Designing a nanobody against archaeal ribosomal protein eL19

Our target was the archaeal large ribosomal subunit protein eL19: MTDLRNQRRMASELLKCGVNRVWMDQDRLDEIAKAVTKEDIRILINGKAIKTRAIQGISTNRKKYAKSQKNKGRRKGHGSRKGAKYARMPKKERWIKTIRPLRSYLRKLRDEKQISPSVYRKYYMKAKGGEFRSKHHLETQLISGGKIKGGKQ

Our starting nanobody, numbered sequentially along its chain, was: EVQLVESGGGLVQPGGSLRLSCAASGSISRIPLMAWYRQAPGKGRELVAGISVFGTTKYADSVKGRFTISRDNAKNTLYLQMNSLRPEDTAVYYCAFGRRFSYSEDEFDYWGQGTLVTVSS

All structures and binding outcomes here were predicted by computer rather than measured.

We began with S102Y, in CDR3. Swapped into the starting design, our initial template, this mutation left predicted binding about the same. Ser102 had only grazed the target's Arg28. In a shifted pose, the tyrosine lay against the target's Asp25 and Arg28 and hydrogen-bonded to Asp25 and the Lys48 backbone. Extra contacts brought no clear benefit, and we kept the serine.

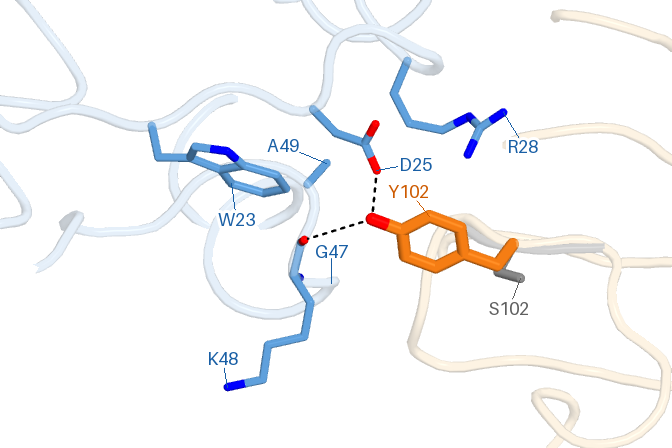
S102Y near Asp25, Arg28 and Lys48, with the old binder overlaid on the new pose, the old side chain gray, the new one orange and target residues blue. These views use one predicted model apiece and draw its polar contacts as dashes; some don't hold up in repeat predictions, and the text doesn't count them.

Predicted binding after F101L was worse than the template's. The binder's Phe101 had nestled among the target's Arg28, Glu31, Ile43, Leu44, Gly47 and Ala49, while its backbone hydrogen-bonded to Arg28 and Gly47. The mutant had no reliable pose. Leucine is also hydrophobic, so this site probably needed the breadth of an aromatic ring.

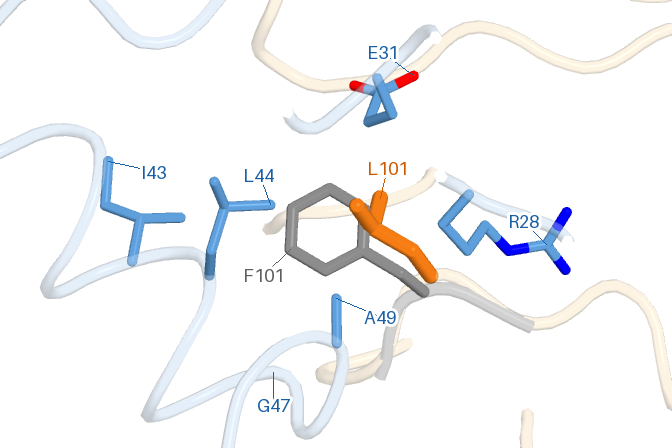
F101L overlaid on the template's pose, among target Arg28, Ile43, Leu44 and Gly47.

When we introduced F101S, we saw much looser predicted binding, again without a trustworthy pose. A small polar serine would presumably leave the target's Ile43 and Leu44 uncovered. Phenylalanine stayed.

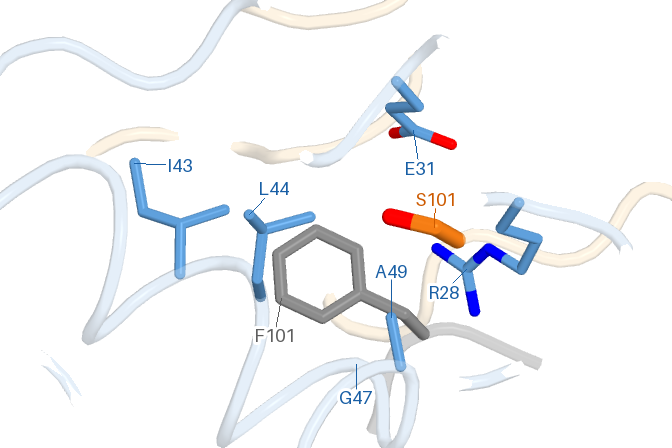
F101S beside target Arg28, Ile43, Leu44 and Gly47.

Swapped into the template, T56I/R100T boosted predicted binding. In CDR2, Thr56 had hydrogen-bonded to the target's Glu31 and Lys34. With the pose shifted, isoleucine rested against both and against Asp30, a reminder that charged residues also offer carbon surface. In CDR3, Arg100 had leaned on the target's Lys48, whereas threonine only brushed Gly47 and Lys48. Better packing or less charge repulsion could have helped, but we could not separate them. This mutant became the template.

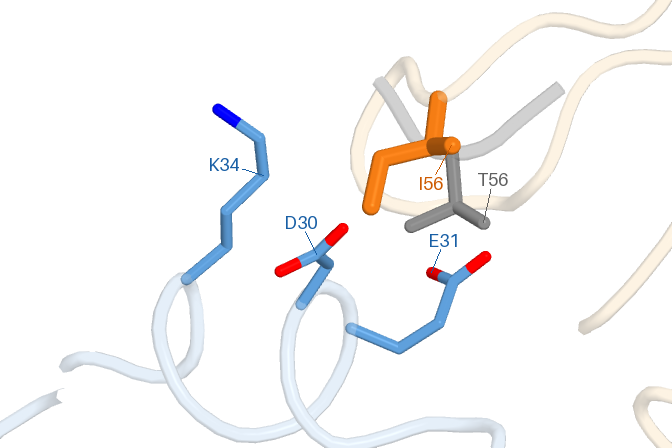
T56I beside target Asp30, Glu31 and Lys34.

Binding after T100I/S102R was predicted to be better than the template's. Ile100 settled against the target's Gly47 and Lys48, which threonine had hardly reached. Position 102 traded a glancing contact with the target's Arg28 for one with Lys48, and the binder's Ser52 went from hydrogen-bonding with target Glu31 to simply touching it. The isoleucine's fuller packing was a plausible cause, though it was not tested alone. We carried both mutations forward.

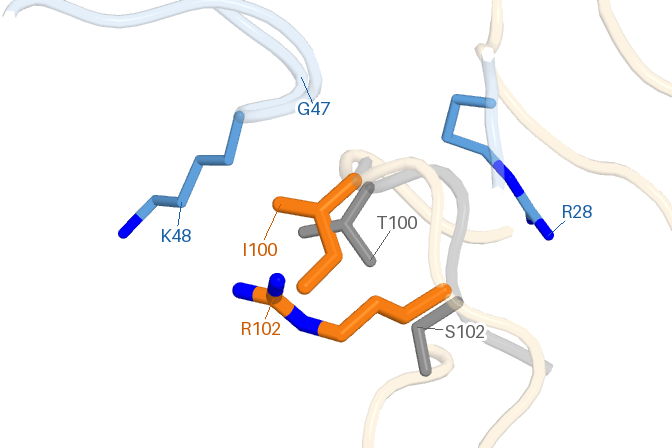
T100I/S102R near target Arg28, Gly47 and Lys48.

On introducing S52H/I100T, we saw far weaker predicted binding, and the model could not place the nanobody with confidence. Ser52, in CDR2, had sat against the target's Glu31, and Ile100 against Gly47 and Lys48. An earlier template had tolerated Thr100, so crowding by the histidine was the likelier culprit. We kept neither.

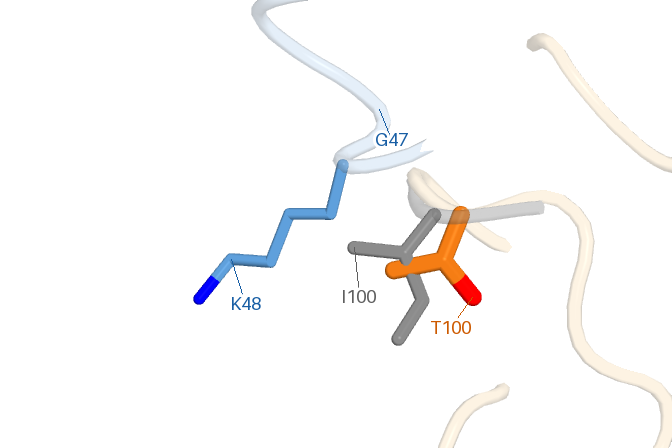
I100T overlaid on the template's pose, beside target Gly47 and Lys48.

Placed in the template, E107L strengthened predicted binding. Glu107, in CDR3, had just skimmed the target's Lys122, and the leucine made no lasting contact with the target. The pose moved, but the contacts did not explain the gain. This mutant became our new template.

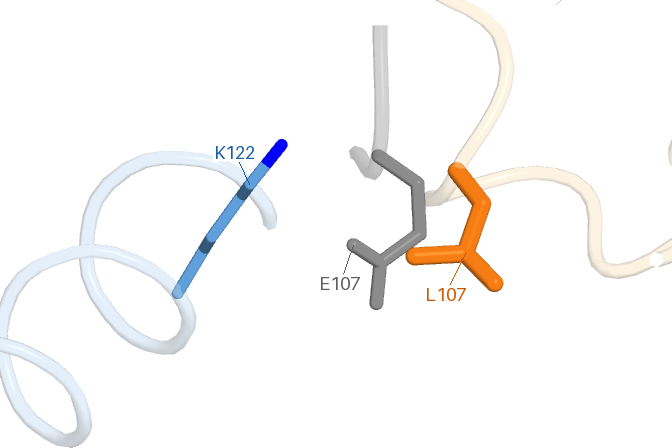
E107L shown with target Lys122.

Predicted binding after I56E/R99Y was far worse than the template's. Glu56 formed a salt bridge with the target's Lys34 and still touched Glu31, but lost isoleucine's contact with Asp30. Tyr99, in CDR3, only grazed the target's Asn46 and Gly47, as arginine had. As the pose shifted, the binder's Ser52 regained its hydrogen bond to target Glu31, and Phe101 slipped off target Arg28. An acid beside two target acids may have cost more than the salt bridge returned, although Tyr99 could have shared the blame. We dropped the pair.

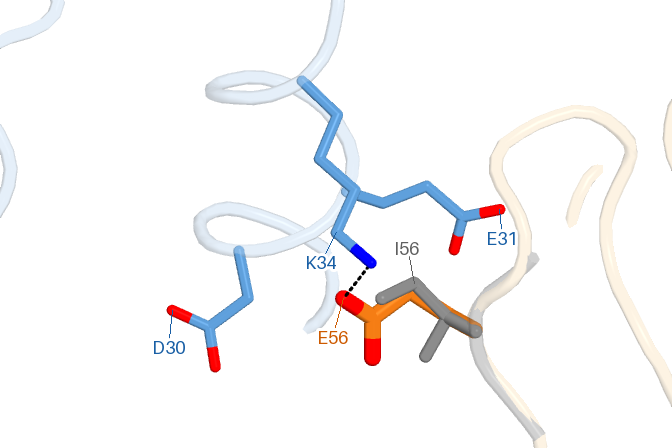
I56E beside target Asp30, Glu31 and Lys34, with the old binder overlaid on the new pose.

When we introduced P32S/F101A, predicted binding loosened greatly and no dependable pose emerged. Pro32, in CDR1, had made no consistent target contact, though it may have shaped its loop. Alanine removed the ring that had covered the target's Ile43 and Leu44, which by itself could have accounted for the loss. The template stood.

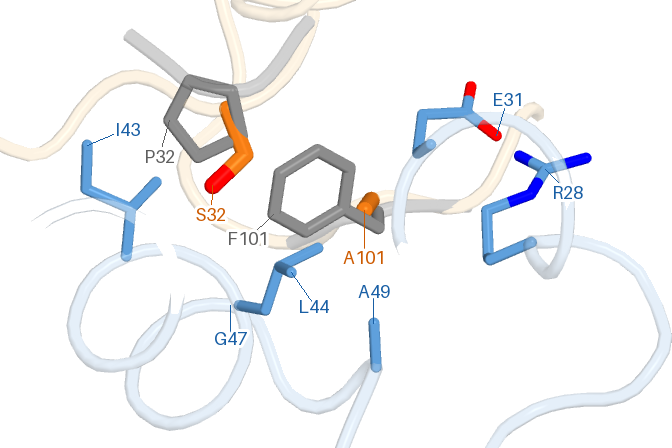
P32S/F101A overlaid on the template's pose, near target Arg28, Ile43 and Leu44.

Swapped into the template, F101Y severely impaired predicted binding. The tyrosine still met the target's Glu31, Ile43 and Leu44, and its backbone hydrogen-bonded to Arg28, but it lost the packing against Arg28, Gly47 and Ala49 and the backbone bond to Gly47. The whole binder shifted: Pro32 and Phe54 replaced Arg30 on the target's Ile43, and Ser52 and Phe54 left the target's Glu31. Apparently the site could not accommodate a hydroxyl at the ring's tip, so we retained phenylalanine.

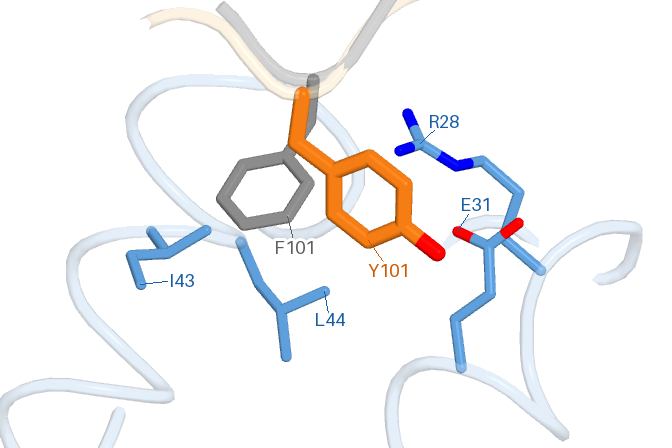
F101Y among target Arg28, Glu31, Ile43 and Leu44, with the old binder overlaid on the new pose.

Binding after F101W was predicted to be on par with the template's. Despite a shift in pose, tryptophan kept all of phenylalanine's contacts and added hydrogen bonds from its backbone to the target's Arg28 and from its side chain to the Ile43 backbone. The binder's Ser52 also hydrogen-bonded to target Glu31 again. Bulk alone was therefore unlikely to have been tyrosine's problem. With no clear gain, the template was unchanged.

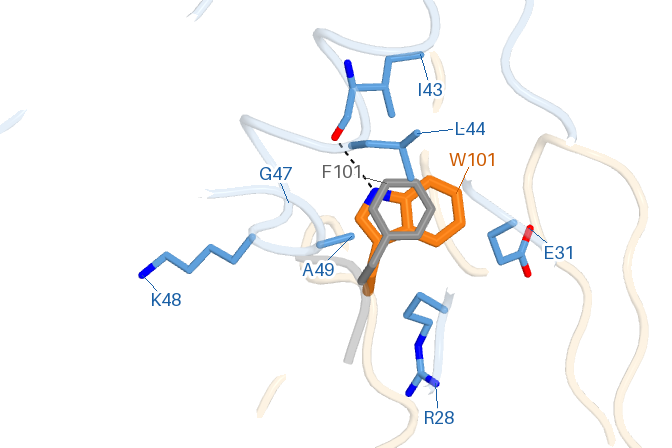
F101W among target Arg28, Ile43, Leu44 and Gly47.

With I100K introduced, we saw looser predicted binding. Like isoleucine, the lysine lay against the target's Lys48, although the pose moved. Bringing two positive charges together was the probable cost, consistent with the earlier gain when Arg100 was among the residues replaced. Isoleucine stayed.

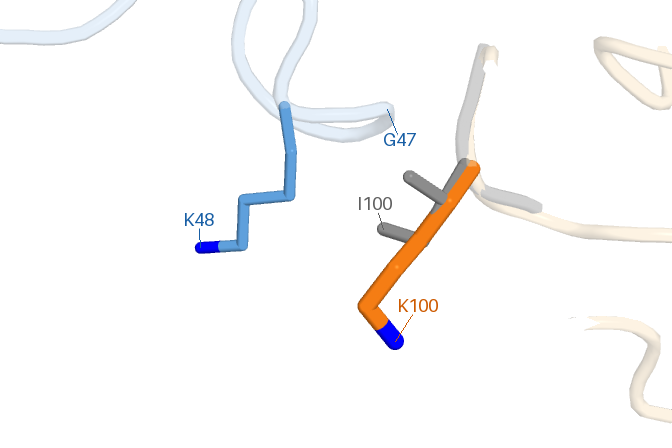
I100K beside target Gly47 and Lys48, with the old binder overlaid on the new pose.

In the template, S52A/F54D sharply reduced predicted binding and left the pose uncertain. Ser52 had touched the target's Glu31, while Phe54, also in CDR2, had spread across Glu31, Lys34, Asp40 and Leu44. Aspartate would remove that ring and put a negative charge near two acids. That seemed the larger disturbance, but the alanine's share was unknown, and we discarded both.

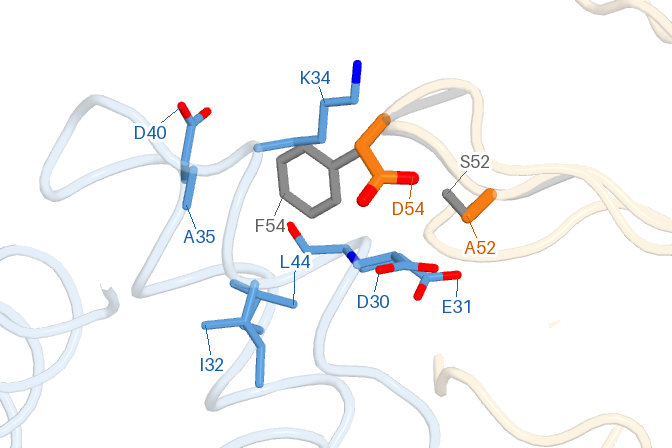
S52A/F54D overlaid on the template's pose, near target Glu31, Lys34, Asp40 and Leu44.

Predicted binding after P32F/Y103H fell far below the template's, with no convincing pose. Pro32 had lacked a stable target contact, and Tyr103, in CDR3, had only brushed the target's Arg28. Those contacts did not explain so large a loss; perhaps the loops changed shape. Neither mutation was kept.

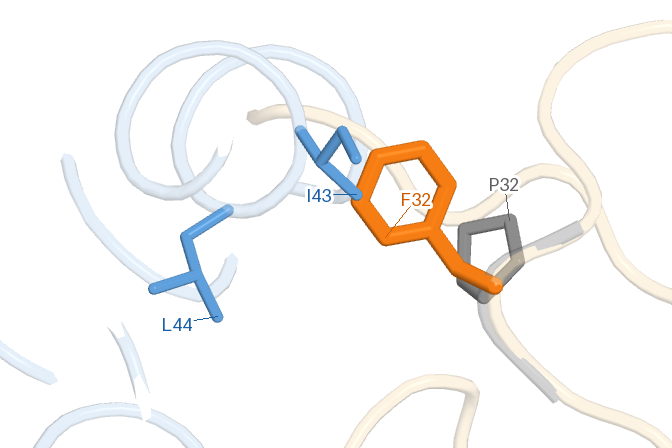
P32F overlaid on the template's pose, near target Ile43 and Leu44.

When we introduced F54Y/Y103R, we saw much weaker predicted binding, again with no settled pose. Tyr54 would add a hydroxyl where phenylalanine had fitted against the target's Asp40 and Leu44, and Arg103 would bring a positive charge near the target's Arg28. Either could have been responsible, and the template remained.

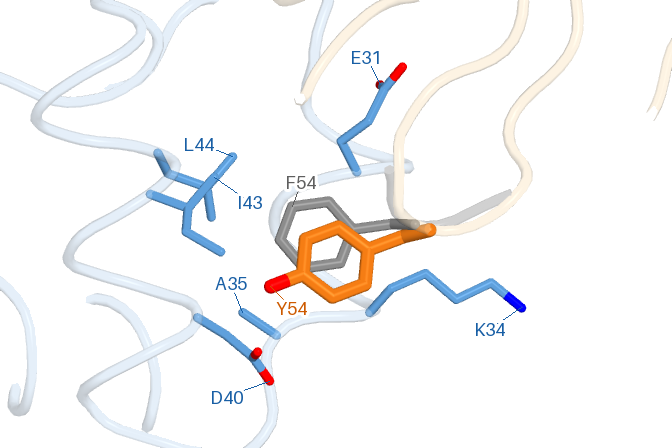
F54Y overlaid on the template's pose, near target Glu31, Lys34, Asp40 and Leu44.

Swapped into the template, I56F/F101S greatly weakened predicted binding. Phe56 touched the target's Asp30 but lost Glu31 and Lys34. Ser101 made only a backbone hydrogen bond to the target's Arg28, with all the ring's packing gone. The binder shifted much as it had with Tyr101, and Ile100 came away from the target's Lys48. Because F101S alone had been so damaging, we could not judge Phe56, and we kept neither.

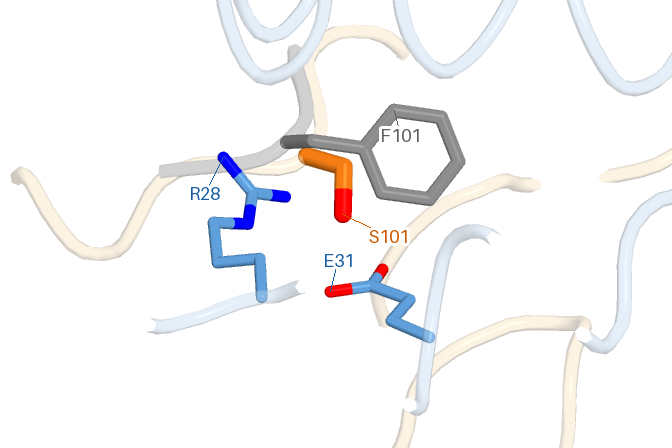
F101S near target Arg28 and Glu31, with the old binder overlaid on the new pose.

The best design overall carried T56I/R100I/S102R/E107L. It had a confidently modelled interface and was predicted to bind far better than the starting nanobody.

Its sequence was: EVQLVESGGGLVQPGGSLRLSCAASGSISRIPLMAWYRQAPGKGRELVAGISVFGITKYADSVKGRFTISRDNAKNTLYLQMNSLRPEDTAVYYCAFGRIFRYSEDLFDYWGQGTLVTVSS

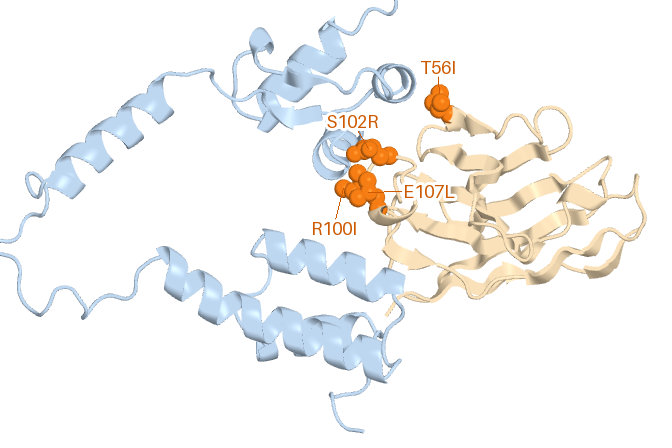
The final complex, with the target pale blue, the binder pale orange and side chains differing from the start as orange spheres.

So what did this target want? Above all, the predictions favored phenylalanine or tryptophan at binder position 101, covering the target's Ile43 and Leu44 with a backbone bond to Gly47. Around it, they favored Phe54 across the target's Glu31, Lys34, Asp40 and Leu44, a small Ser52 beside Glu31, and branched hydrophobic side chains at 56 and 100, against the target's Asp30–Lys34 helix and Lys48 respectively. The binder's Arg30, never varied, touched target Ile43 and supplied a salt bridge, initially to Glu39 and finally to Asp40. Arg102 came along with little contact, and Leu107 helped for reasons the contacts did not reveal.

The predictions disfavored smaller side chains or tyrosine at binder position 101, and lysine at 100. Less certainly, since these were only tested in pairs, they disfavored acids at 54 or 56, tyrosine at 54, bulk at 52, and replacing Pro32 or Tyr103. Though much of the target's surface here was charged, they generally favored well-fitted nonpolar packing over added hydrogen bonds and salt bridges.